Biochemist: The target is a bacterial 5-hydroxyisourate hydrolase: MTSLSTHVLDLYHGKPAQNVQVDVYFNHQFLLTVETDESGRCTPTINKPFERGTYEFVFHIDTYFQSKGVPLPVSPFLSTIPVRFTIEKDSHYHVPLLVTPWSYQVYRGS

The starting minibinder is: SEELEREYQLYYNGFLQELRIAAAHGSDIEEEGPRVIKSMIEDNDPDNPPLAEAIIQALEDALELAVREANQ

Predicted starting complex, target first:
């Protein structure tokens, strides 16, 4: 059975990014919204198995950094971060995000 | 091995780039970097010690270089 997870790390403050809104899409169709917990993690779940196909996480980074008091312009450089990936076989897919207000890196987790 | 070297380079180059950007924008990466590394290590598969060790080494090497650059 396929499972999805993510972990958002705030490199600017050196801590997990709690309360980051993450929208999840399947084949360009909205599935659900989840929010990272106190450890910066979330595991989206639905009432059926995740199908094979194209998924996208959309991380709402601008609202997160604004909530932390980072002095950003009205239109910050990074607003949301889309991460699109493909599920071709049943597995665990861990898609962590390392983020600052000005940059991000997506790593393959286990 | 060739696979472990590839994983080392991937994590090393990626983390180094993010650390340089954070430092350029005023983050204290010497204080903050070790905490981020601890969290990234928690994402590793504990059942593959050689891979986990390579990733840890890459993250620590990247932090060491970035801190040295920031202090110049």

Structural biologist: All the structures and binding changes here are computed predictions rather than measurements.

Biochemist: How does the first step, L10W/I21S/M40W, fare?

Structural biologist: It underperforms the start in silico. Originally, binder Ile21 rests against target Ser103, binder Met40 meets target Leu9 and Tyr107, and binder Leu10 has no consistent partner. The variant cannot be placed reliably, and no single mutation can be blamed.

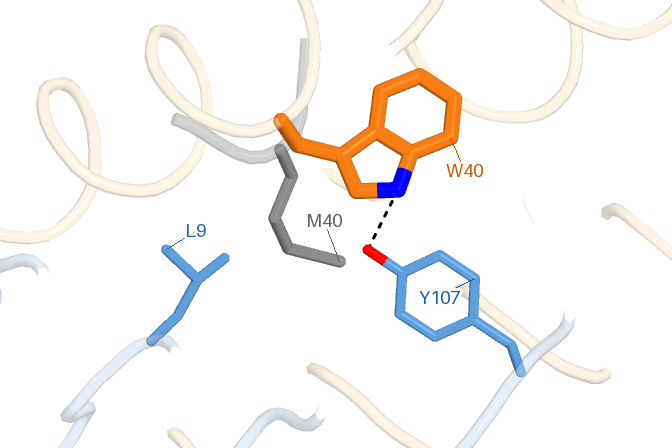
M40W is shown near target Leu9 and Tyr107, with the old side chain gray, the new one orange and target residues blue. These views use one predicted model apiece and draw its polar contacts as dashes; the discussion ignores those that don't recur across predictions.

Biochemist: What about E18M/E32K/S39L?

Structural biologist: Predicted binding is much stronger, making this the current lead. In the binder's first helix, Met18 gives up glutamate's hydrogen bond to target Ser103, keeps the packing against Leu98 and Ser103 through Gln105, and adds Leu11 and Val99. In its second helix, Leu39 extends beyond target Leu9 to Lys15 and Pro16, while binder Lys32 retains target His13 and Gly14. Broader nonpolar contact probably helps, though this step cannot divide the credit.

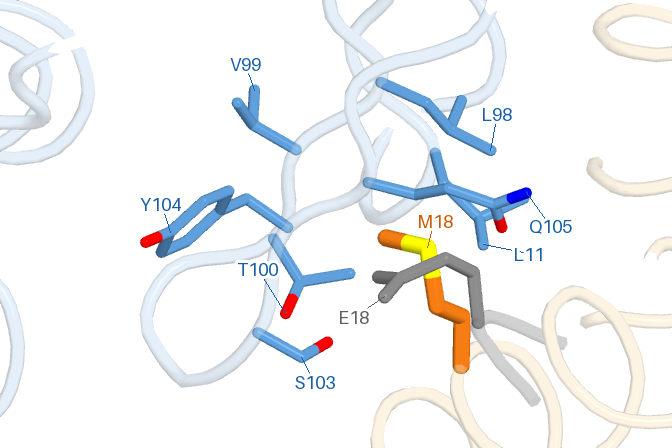
E18M is shown with target Leu11, Leu98, Val99 and Ser103.

Biochemist: And adding F15Y/S27G/E42D?

Structural biologist: The modelled interface deteriorates sharply, with no dependable arrangement. In the current lead, Phe15 lies against target Leu11 and Leu98, binder Ser27 hydrogen-bonds from a loop to target Tyr12's backbone, and binder Glu42 grazes target Arg41. Glycine cannot make that side-chain bond, which may contribute.

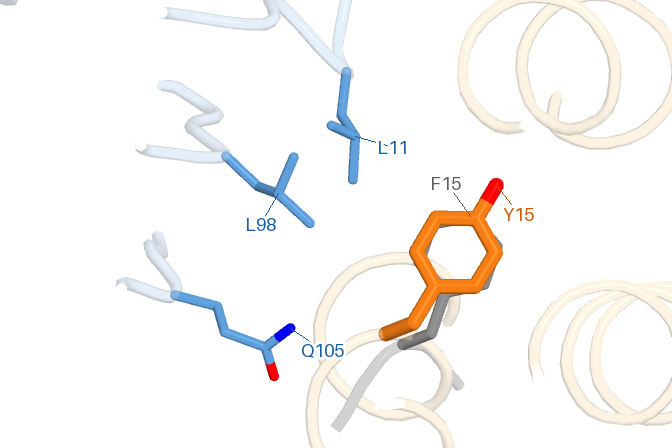
F15Y is shown with target Leu11, Leu98 and Gln105.

Biochemist: What does F15Y do alone?

Structural biologist: Predicted binding is weaker, though the drop is smaller. Binder Tyr15 still touches target Leu11 and Leu98, so the contacts offer no explanation. Perhaps its hydroxyl is poorly accommodated beside two leucines.

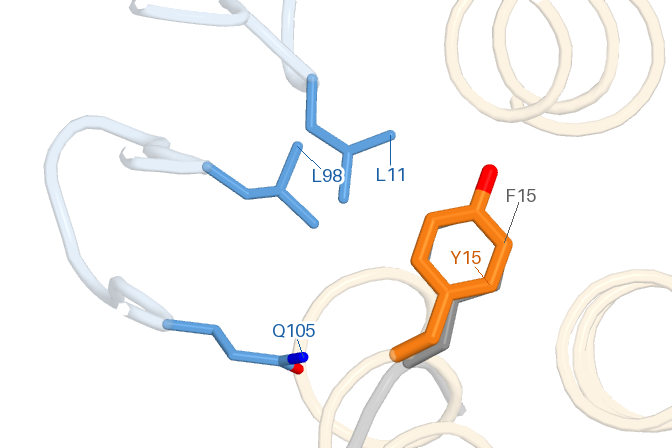
The lone F15Y mutation appears beside target Leu11 and Leu98.

Biochemist: How about E7K, early in the first helix?

Structural biologist: It outperforms the current lead in silico and is kept. Binder Glu7 hydrogen-bonds to target Ser110, whereas lysine has no lasting contact. Elsewhere, binder Ala22 regains target Leu11 and binder Glu42 regains a salt bridge to target Arg41, while contacts with target Trp102 and His92 are lost. The benefit may be indirect.

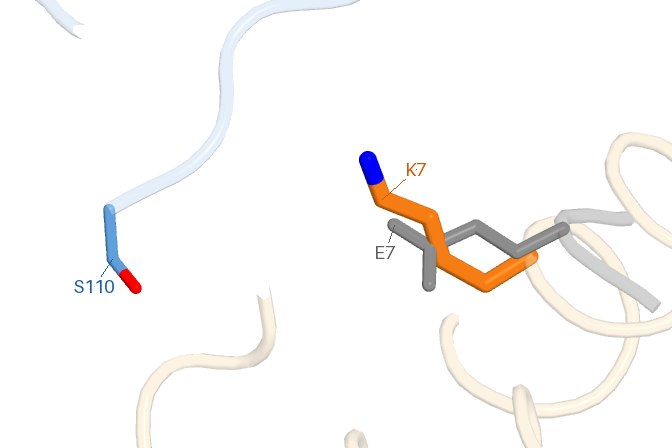
E7K is shown with target Ser110.

Biochemist: What happens with G14H/I21H/D43S?

Structural biologist: Predicted binding is far weaker, and the variant's placement is uncertain. Beforehand, binder Asp43 hydrogen-bonds to target His7 and His94, while binder Gly14 and Ile21 lie by target Gln105 and Ser103. Losing the carboxylate or crowding the strand with histidines could each be costly.

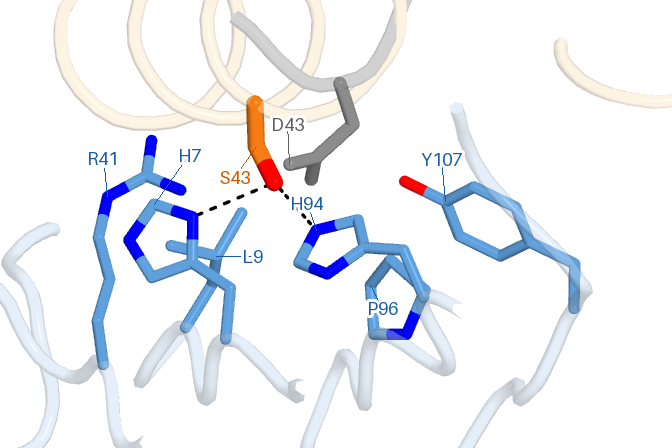
D43S is shown among target His7, Arg41, His94 and Pro96.

Biochemist: And the reversal M18E?

Structural biologist: It underperforms heavily in silico. Binder Glu18 recovers its hydrogen bond to target Ser103 but loses Leu11 and Val99. This isolates methionine's value, and suggests that one hydrogen bond cannot repay burying a charge in a largely nonpolar patch.

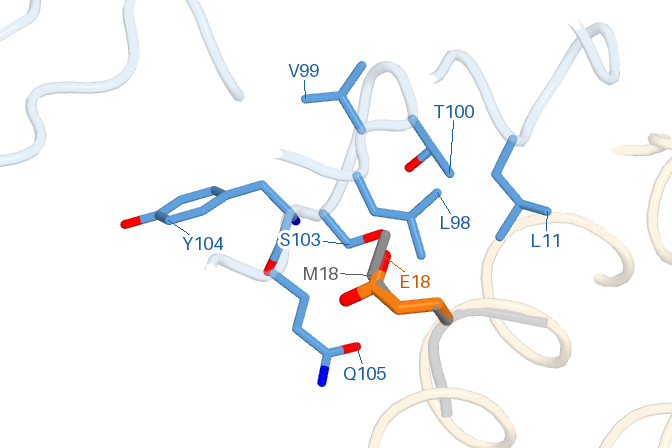
M18E appears against target Leu11, Leu98, Val99 and Ser103.

Biochemist: What does H25W do at the end of that helix?

Structural biologist: The modelled interface deteriorates greatly. Binder His25 leans on target Trp102, and its backbone hydrogen-bonds to target Tyr12. Tryptophan may fit poorly between those loops, but there is no trustworthy structure to confirm it.

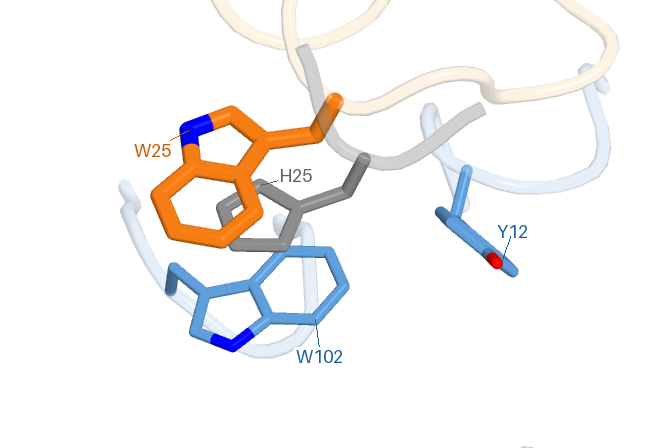
H25W is shown with target Tyr12 and Trp102.

Biochemist: And V36N, in the second helix?

Structural biologist: Predicted binding becomes much weaker. Binder Val36 covers target Leu11 and Gly14, and with asparagine no convincing complex emerges. A polar amide probably suits that nonpolar contact poorly.

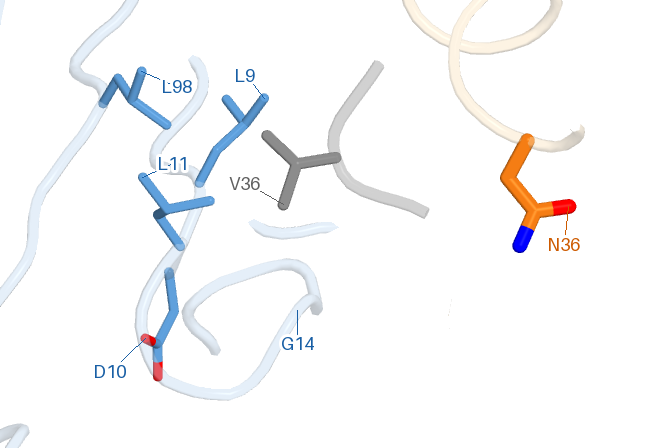
V36N is overlaid on the earlier design's pose, near target Leu11 and Gly14.

Biochemist: How does F15L/L19M/D43H compare?

Structural biologist: It underperforms by a wide margin in silico, leaving its contacts uncertain. Binder Phe15 and Leu19 previously share target Leu11, and binder Asp43 bonds to target His7 and His94. Nonpolar and polar contacts are altered together, so their effects cannot be separated.

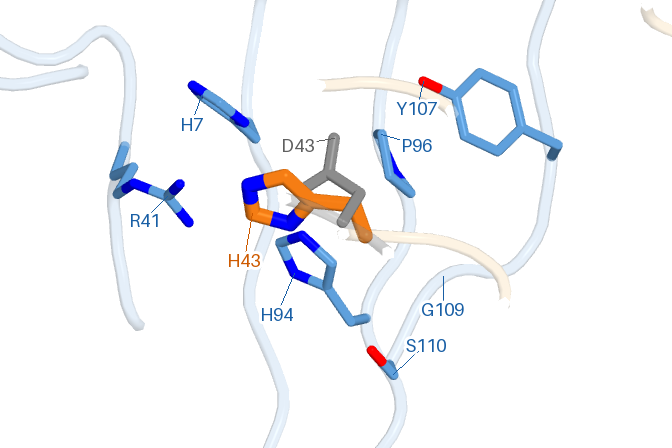
D43H is overlaid on the earlier design's pose, near target His7, Arg41 and His94.

Biochemist: What about K32R?

Structural biologist: Predicted binding is far weaker despite the conserved charge. Binder Lys32 lies along target His13 and Gly14, while the arginine variant has no reliable placement. Its broader tip might suit this loop less well, but the contacts don't settle that.

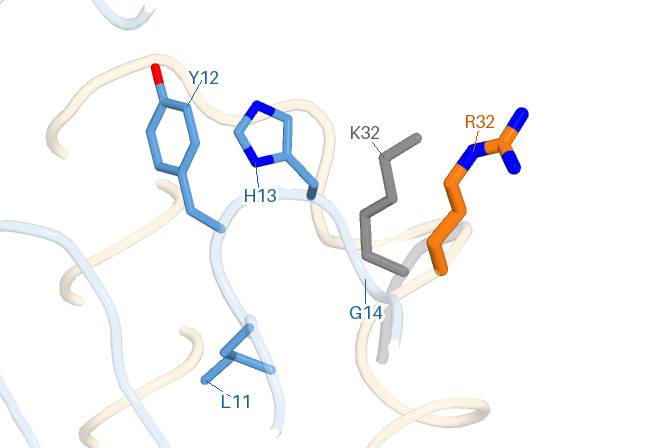
K32R is shown beside target His13 and Gly14.

Biochemist: And L19Q?

Structural biologist: The modelled interface deteriorates severely, with no clear docking position. Leu19, in the binder's first helix, helps surround target Leu11, and glutamine would presumably bring polarity into that greasy cluster.

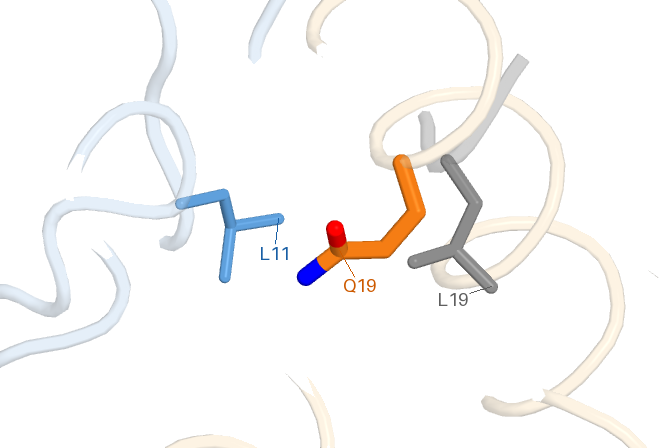
L19Q is shown with target Leu11.

Biochemist: What follows from E42K?

Structural biologist: Much weaker predicted binding. Glu42, in the binder's second helix, forms a salt bridge with target Arg41, which lysine only brushes. Replacing attraction with like charges is the probable cause.

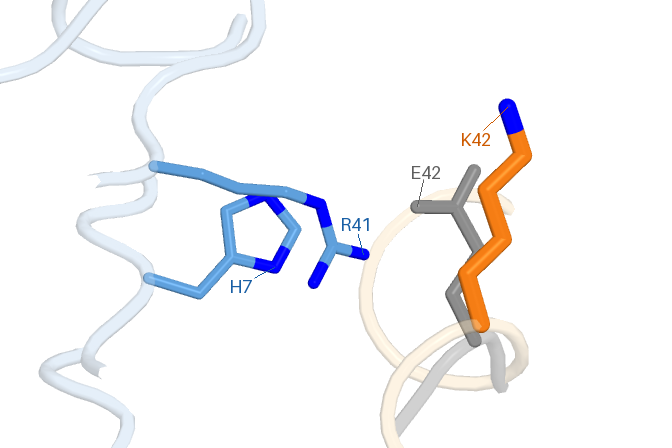
E42K appears near target His7 and Arg41.

Biochemist: How does L39F fare?

Structural biologist: It strongly underperforms in silico. Binder Phe39 keeps target Leu9 and Pro16 but loses Lys15. Leucine's branched shape seems to match this surface better than a larger, flat ring.

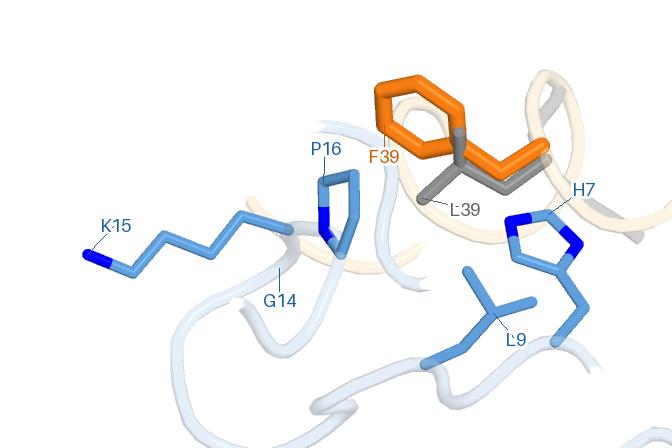
L39F is shown with target Leu9, Lys15 and Pro16.

Biochemist: And H25M?

Structural biologist: The modelled interface deteriorates markedly, and the variant cannot be positioned with confidence. With both methionine and tryptophan faring poorly, the binder's compact, polar histidine ring may be what suits target Tyr12 and Trp102.

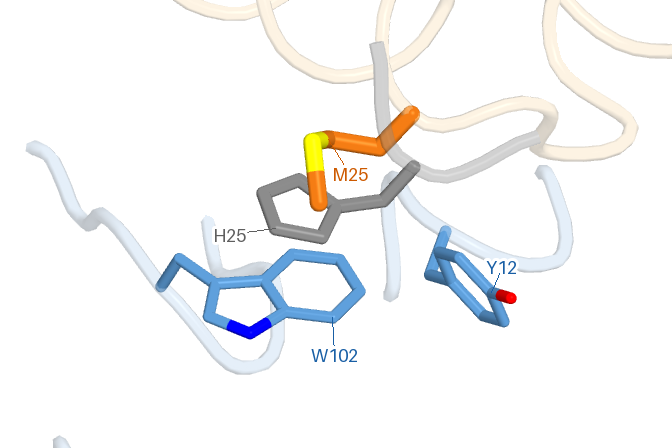
H25M appears beside target Tyr12 and Trp102.

Biochemist: What about N44V, in the loop after the second helix?

Structural biologist: The modelled interface improves, and the mutation is kept. Either side chain only skims target Ser110. Binder Glu42 gains contact with target His7, while binder Met40 loses target Tyr107. These shifts don't clearly explain the gain, though valine might alter the loop's shape.

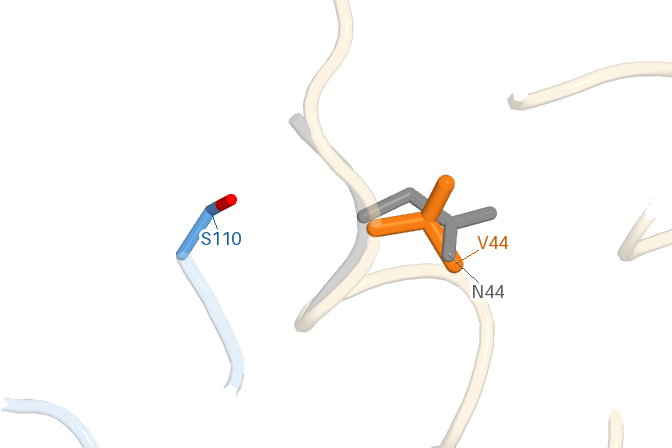
N44V is shown with target Ser110.

Biochemist: Which design is best overall?

Structural biologist: The one carrying E7K/E18M/E32K/S39L/N44V, which far outperforms the start in silico and has a confidently predicted interface: SEELERKYQLYYNGFLQMLRIAAAHGSDIEEKGPRVIKLMIEDVDPDNPPLAEAIIQALEDALELAVREANQ

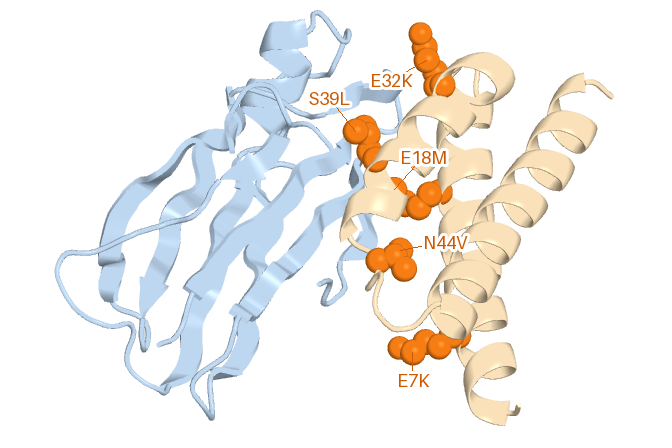
The final complex shows the target in pale blue and the binder in pale orange, with side chains that differ from the start as orange spheres.

Biochemist: So what does this target want from a binder?

Structural biologist: The predictions favor a nonpolar core spread over two helices. Binder Met18 reaches across the target's strands at Leu98, Val99 and Ser103 through Gln105, and joins binder Phe15, Leu19 and Val36 around target Leu11. Binder Leu39 covers target Leu9, Lys15 and Pro16.

At one edge they favor acids, with binder Glu42 and Asp43 facing target Arg41, His7 and His94, although Asp43 is never changed alone. At the other, they favor binder His25 and Lys32 against the target's loops. Binder Lys7 and Val44 are preferred too, despite little direct contact.

They argue against polar or charged replacements at binder positions 15, 18, 19 and 36, and against a positive charge at 42. Shape appears to matter as well, since phenylalanine at 39 and arginine at 32 preserve the general chemistry yet greatly weaken predicted binding.